An arginine-rich surface poses an awkward chemical problem. Its side chains are long, flexible and well hydrated, so a binder has to pay for holding them still and for displacing their water. The target here, small ribosomal subunit protein bS20 from Chloroflexota, presents such a surface along its helices.

The target sequence: MLIVVGDLRKVPSAKAFRVSERKKSINQPLRSRAKNLVTRTRNKIAEGDMEAAEIAAKGAVVALDKAASKGAIHKNTASRKKSRLIRHLNDAKNSRE

The starting design, a 94-residue helical minibinder: SIEEIERKLERIERFVEEYREAGEEKYSKNKLYYVLDPLDNLLEDAEDAYKEAEAAEEDEDEEERERLLRRAEEAIRRIKNAIKDAAKLLGEPD

Predicted starting complex, target first:
Amino acid sequence: MLIVVGDLRKVPSAKAFRVSERKKSINQPLRSRAKNLVTRTRNKIAEGDMEAAEIAAKGAVVALDKAASKGAIHKNTASRKKSRLIRHLNDAKNSRE
Amino acid sequence: SIEEIERKLERIERFVEEYREAGEEKYSKNKLYYVLDPLDNLLEDAEDAYKEAEAAEEDEDEEERERLLRRAEEAIRRIKNAIKDAAKLLGEPD
């Protein structure tokens, strides 16, 4: 990369830039997988398909735990997302809405 | 980006206030789950933005770096507050 003096004052060192990009490439798919499965679960709840919602919820829990294990999300974040997802599922099953 | 984080956060904060005032008379609990769902993702995004700005401390543009650090730190504080508010609205135990 050609740097012109005075134009690119914010470019991090080559090593720091590569480390930052590698972490993003590892963490972003893990977070996206977990996010998608959570959303899928909530969509199945809204459709009233509780059997599909339970299946999707199990997948979302696995994805959240994997993301936490790999450090892509905080352990507390994973716990909170799981608790809210299960609470949503239980609320919907009890109300049959 | 920090601008996107701030935009999403403002939208959620407005919804939390509206839900607190109108409650279940206007919005279903399903809507509450959907609107609040991104908060934990935003926390991770804001913490990442802080770390990215912090890692740039060796760069020459210290004024921009300090500005980004302040914005990210404020966003983190606001997101944590919104998470606490969400817990109360959902009836989650302390």

All structures and changes in binding below are computed, with nothing measured in a lab. Each round mutates the best binder so far, called the working design.

## Round 1: E47Q

When E47Q is introduced into the starting design, predicted binding declines sharply. The binder's E47, on helix 2, has no stable contact with the target, yet the variant cannot be placed reliably. Losing a negative charge may weaken attraction to this basic surface, but direct contacts do not explain the result.

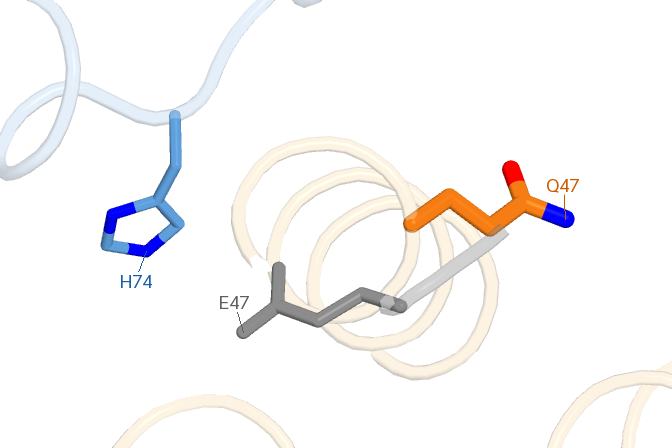
E47Q beside the target's H74, with the old side chain in gray, the new one in orange and the target in blue. Throughout, dashed lines are the polar contacts of just the one model drawn; only those that persist from model to model count as bonds in the text.

## Round 2: Y34R+E44I

Given Y34R+E44I, modelled binding stays about level. On helix 2, R34 keeps the tyrosine's packing against the target's R42 and its hydrogen bond to N43, but loses the bond to the R42 backbone. I44 gives up hydrogen bonds to the target's H74 backbone and T77, and rests against R31 and I73. The two effects could be small or could cancel, and neither mutation is kept.

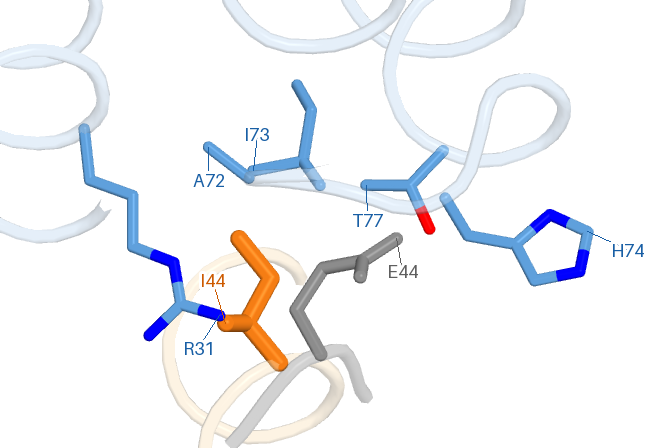
E44I among the target's R31, A72, I73, H74 and T77.

## Round 3: Y33G

Compared with the working design, the binder carrying Y33G shows a large loss of predicted affinity. Y33, on helix 2, lies against the target's R42 and H88 and hydrogen-bonds to D91. Glycine offers neither ring nor hydroxyl and may also loosen the helix, which could explain why no convincing complex emerges.

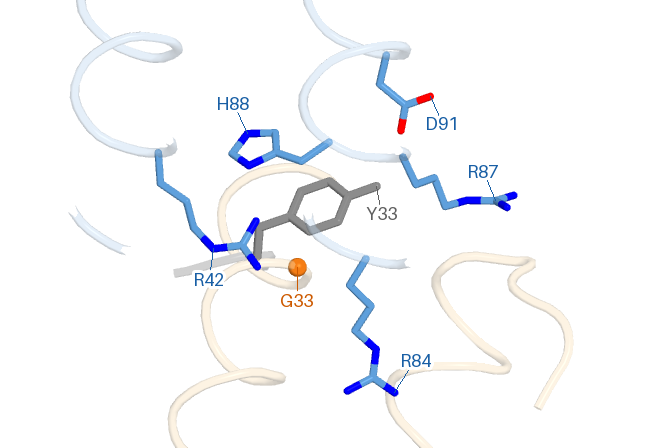
Y33G laid onto the earlier pose, with the target's R42, R84, R87, H88 and D91.

## Round 4: Y34N+D59K

Relative to the working design, Y34N+D59K is predicted to make a much poorer binder, with no settled binding position. Asparagine may be too short to reproduce Y34's contacts with the target's R42 and N43. D59K reverses a charge in a binder loop that only grazes target residues R9 to P12. Either mutation could be responsible.

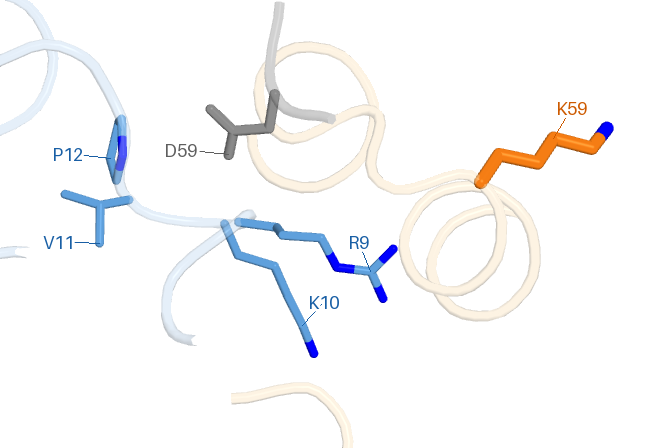
D59K laid onto the earlier pose, near the target's R9, K10, V11 and P12.

## Round 5: Y33E+E44R

With Y33E+E44R, the binder is expected to grip the target far worse, and its placement becomes uncertain. Y33E removes the ring that meets the target's R42 and H88, while E44R puts a cation where glutamate bonded to the H74 backbone and T77. Both are plausible liabilities, and this round cannot separate them.

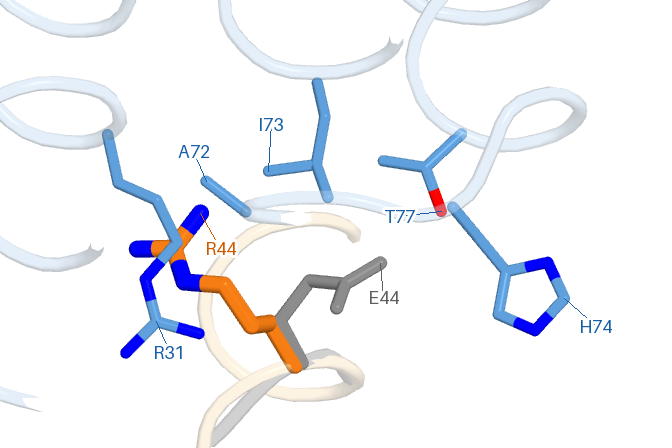
E44R on the earlier pose, with the target's R31, I73, H74 and T77.

## Round 6: Y34R+D37A

Computed affinity following Y34R+D37A decreases steeply from that of the working design, leaving no dependable bound structure. D37, on helix 2, packs against the target's R42 and forms a salt bridge with it, which alanine cannot do. Y34R was tolerated in round 2, though in different company, so suspicion falls on D37A.

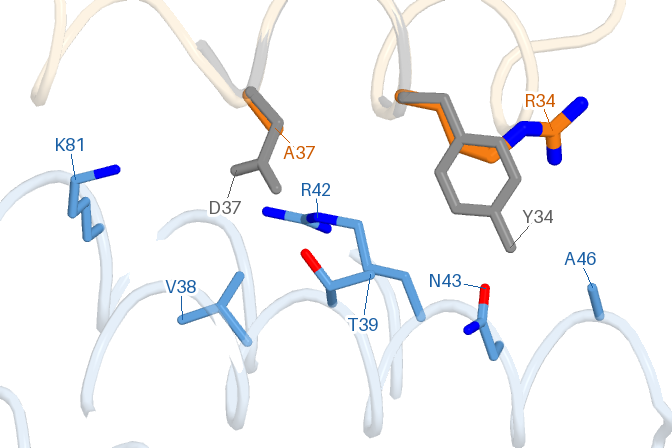
D37A and Y34R on the earlier pose, with the target's V38, R42, N43 and K81.

## Round 7: D37A

When D37A alone enters the working design, predicted binding again declines sharply, with no reliable pose. Removing this aspartate is therefore enough for a large loss, probably because its carboxylate anchors the target's R42.

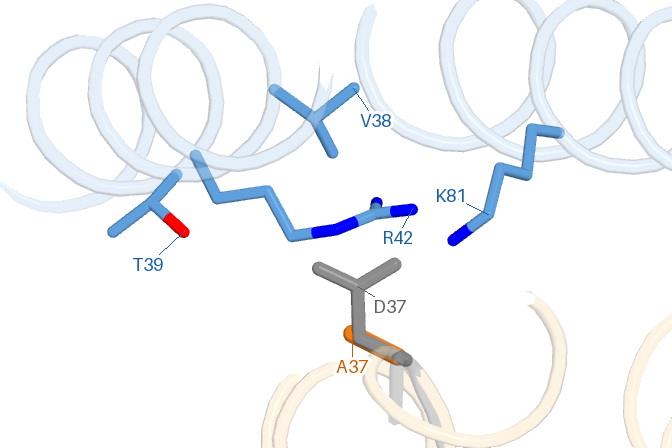
D37A on the earlier pose, with the target's V38, T39, R42 and K81.

## Round 8: D40Q

Modelled binding, given D40Q, drops far below that of the working design. D40, a helical turn beyond D37, nestles against the target's T77, R80 and K81 and forms salt bridges with R80 and R84. The variant finds no clear position, suggesting that a longer, neutral amide cannot replace a compact charge in this basic cluster.

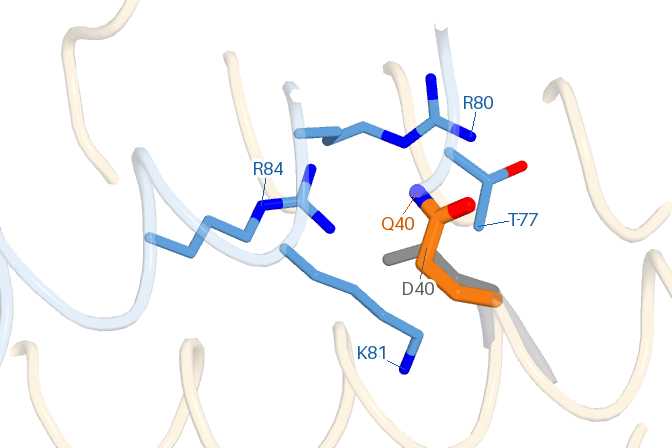
D40Q on the earlier pose, with the target's T77, R80, K81 and R84.

## Round 9: N41Q+E47W

Compared with the working design, the binder carrying N41Q+E47W shows a large loss of computed affinity and no trustworthy pose. Lengthening N41 on helix 2 may disturb its hydrogen bond to the target's K81. E47W adds bulk and removes the same charge as in round 1, so N41Q cannot be judged separately.

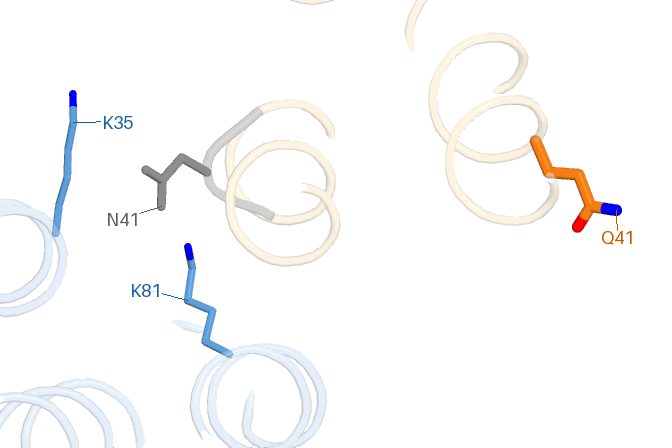
N41Q on the earlier pose, with the target's K35 and K81.

## Round 10: E44K

Relative to the working design, still the starting sequence, E44K makes a far poorer predicted binder whose placement is unresolved. Lysine cannot accept hydrogen bonds from the target's H74 backbone and T77 as glutamate can, and the nearby R31 probably repels it.

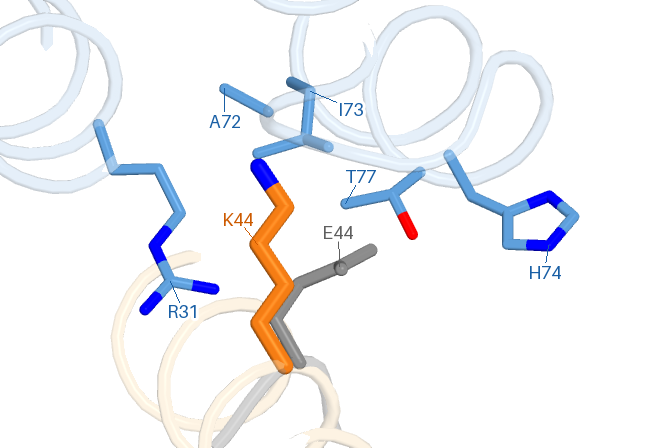
E44K on the earlier pose, with the target's R31, I73, H74 and T77.

## Round 11: L36A+N41D

With L36A+N41D, the binder is predicted to grip the target better. At position 41, a hydrogen bond to the target's K81 becomes a salt bridge with almost no change in side-chain shape. Also on helix 2, A36 brushes the target's R84, where leucine had no lasting contact.

Nearby, the binder's Y33 gains packing against R84 and D37 gains a backbone hydrogen bond with K81, while D40 loses its salt bridge to R84. The added charge is an appealing explanation, but neither mutation is tested alone. Both are carried forward.

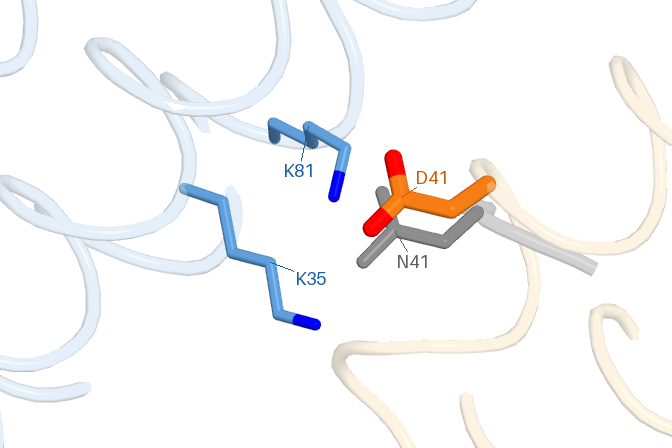
N41D beside the target's K35 and K81.

## Round 12: E92Y

Predicted affinity following E92Y increases greatly over the new working design. E92, in the loop after helix 3, lay against the target's R84 and R87 and formed a salt bridge with R84. Tyrosine rests against R87 alone, and the binder shifts.

The target's R84 now forms salt bridges with the binder's D37 and D40 and packs against A36, while packing between D40 and the target's T77, and between L90 and R84, is lost. An aromatic ring suits arginine's flat guanidinium group, and removing E92 may also free R84 to engage helix 2. E92Y joins the working design.

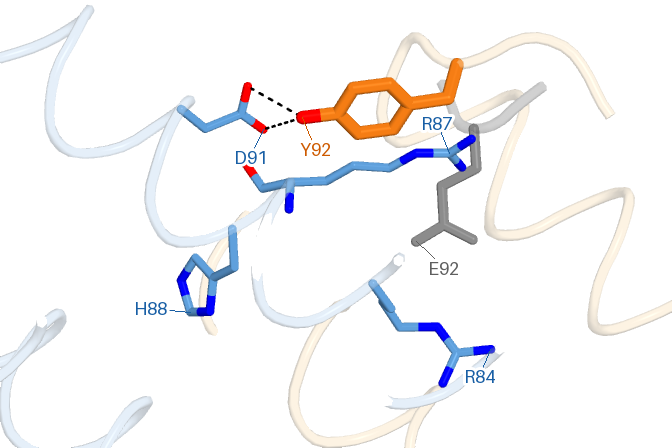
E92Y with the target's R84, R87, H88 and D91.

## Round 13: E44I+Y92E

When E44I+Y92E is introduced, computed binding declines heavily. In the working design, E44 now has a salt bridge with the target's R31 as well as its hydrogen bonds to H74 and T77, and isoleucine offers only packing. Y92E restores the old bridge to R84, the pose shifts, and A36 loses its packing there. Undoing round 12 probably contributes, but the shares are unknown.

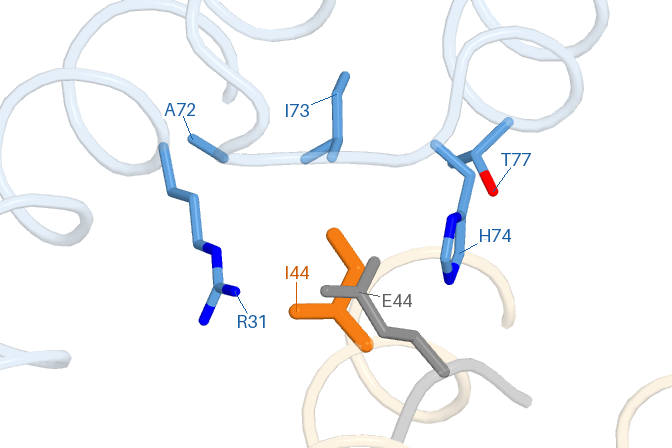
E44I with the target's R31, A72, I73, H74 and T77.

## Round 14: D45L+A87G

Given D45L+A87G, expected binding drops far below that of the working design. D45, on helix 2, forms a salt bridge with the target's R31, whereas leucine finds no regular partner. Binder position 87 has no stable target contact before or after, but glycine could destabilize helix 3. The backbone hydrogen bond between D37 and the target's K81 also disappears, and either mutation may be at fault.

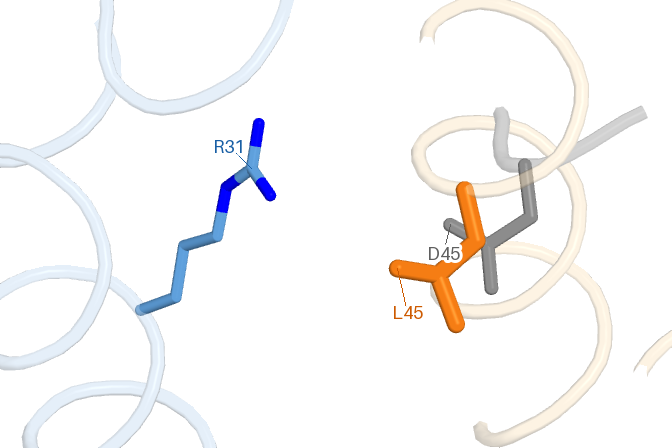
D45L beside the target's R31.

## Round 15: E44I

Compared with the working design, the binder carrying E44I alone shows a large loss of predicted affinity. Isoleucine touches the target's R31, I73 and T77 but supplies none of glutamate's polar bonds. The binder shifts, its D48 replaces D45 as the partner of R31, and D40 stops packing against the target's R80.

Round 2 tolerated this mutation. Perhaps Y34R compensated there, or perhaps E44 matters more once it pairs with R31.

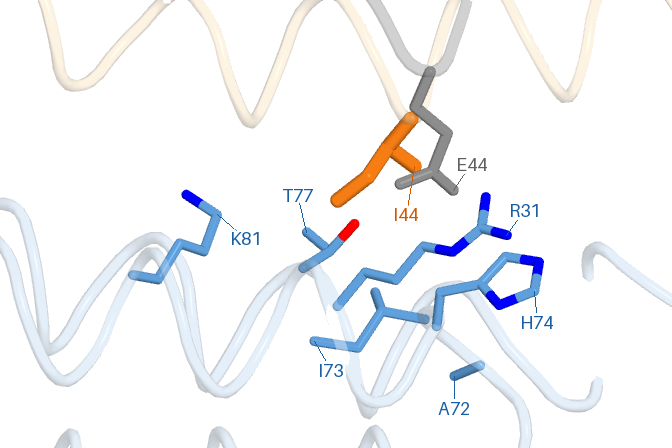
E44I with the target's R31, I73, H74, T77 and K81.

## Round 16: E18D

Relative to the working design, E18D makes a roughly equivalent predicted binder. This helix 1 position keeps its charge and has no persistent target contact with either side chain. Elsewhere, the binder's N30 gains packing against the target's H88, and I83 loses it against R80. The mutation is not kept.

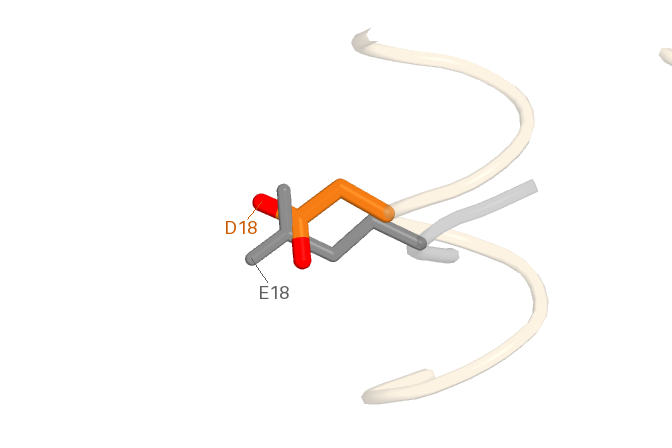
E18D, with no target residue close enough to be drawn.

## What this target wants

The best design is the one from round 12. It carries L36A+N41D+E92Y, has a confidently modelled interface and is predicted to bind far better than the start.

Its sequence: SIEEIERKLERIERFVEEYREAGEEKYSKNKLYYVADPLDDLLEDAEDAYKEAEAAEEDEDEEERERLLRRAEEAIRRIKNAIKDAAKLLGYPD

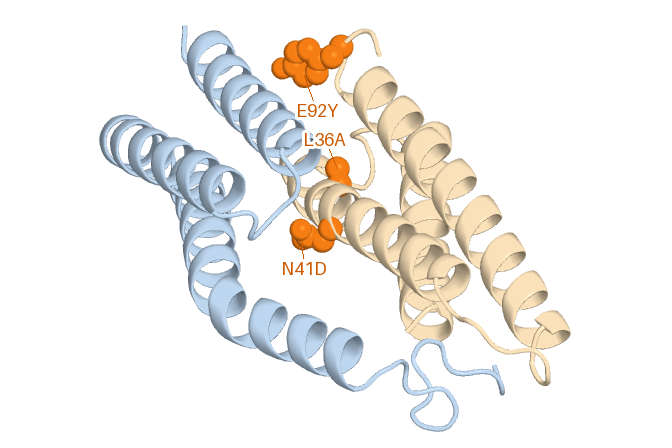
The whole final complex, with the target in pale blue, the binder in pale orange and the side chains of L36A, N41D and E92Y as orange spheres.

The predictions favor an acidic face along binder helix 2. D37 pairs with the target's R42 and R84, D40 with R80 and R84, D41 with K81, and E44 and D45 with R31. Single mutations support carboxylates at 37, 40 and 44, and also at 47, which hydrogen-bonds to the target's H74 in the final complex. The evidence for D41, D45 and the small A36 comes only from paired changes.

Around those charges, the predictions favor aromatic rings, with the binder's Y33 against the target's R42, R84, R87 and H88, and Y92 against R87. Position 34 appears to need enough reach to meet R42 and N43. The changes to avoid are neutralizing the interface acids of helix 2, placing a cation at 44 and stripping the ring from 33. Even on this basic surface, an acid is not always preferred: at position 92, tyrosine is predicted to do far better than a salt-bridging glutamate.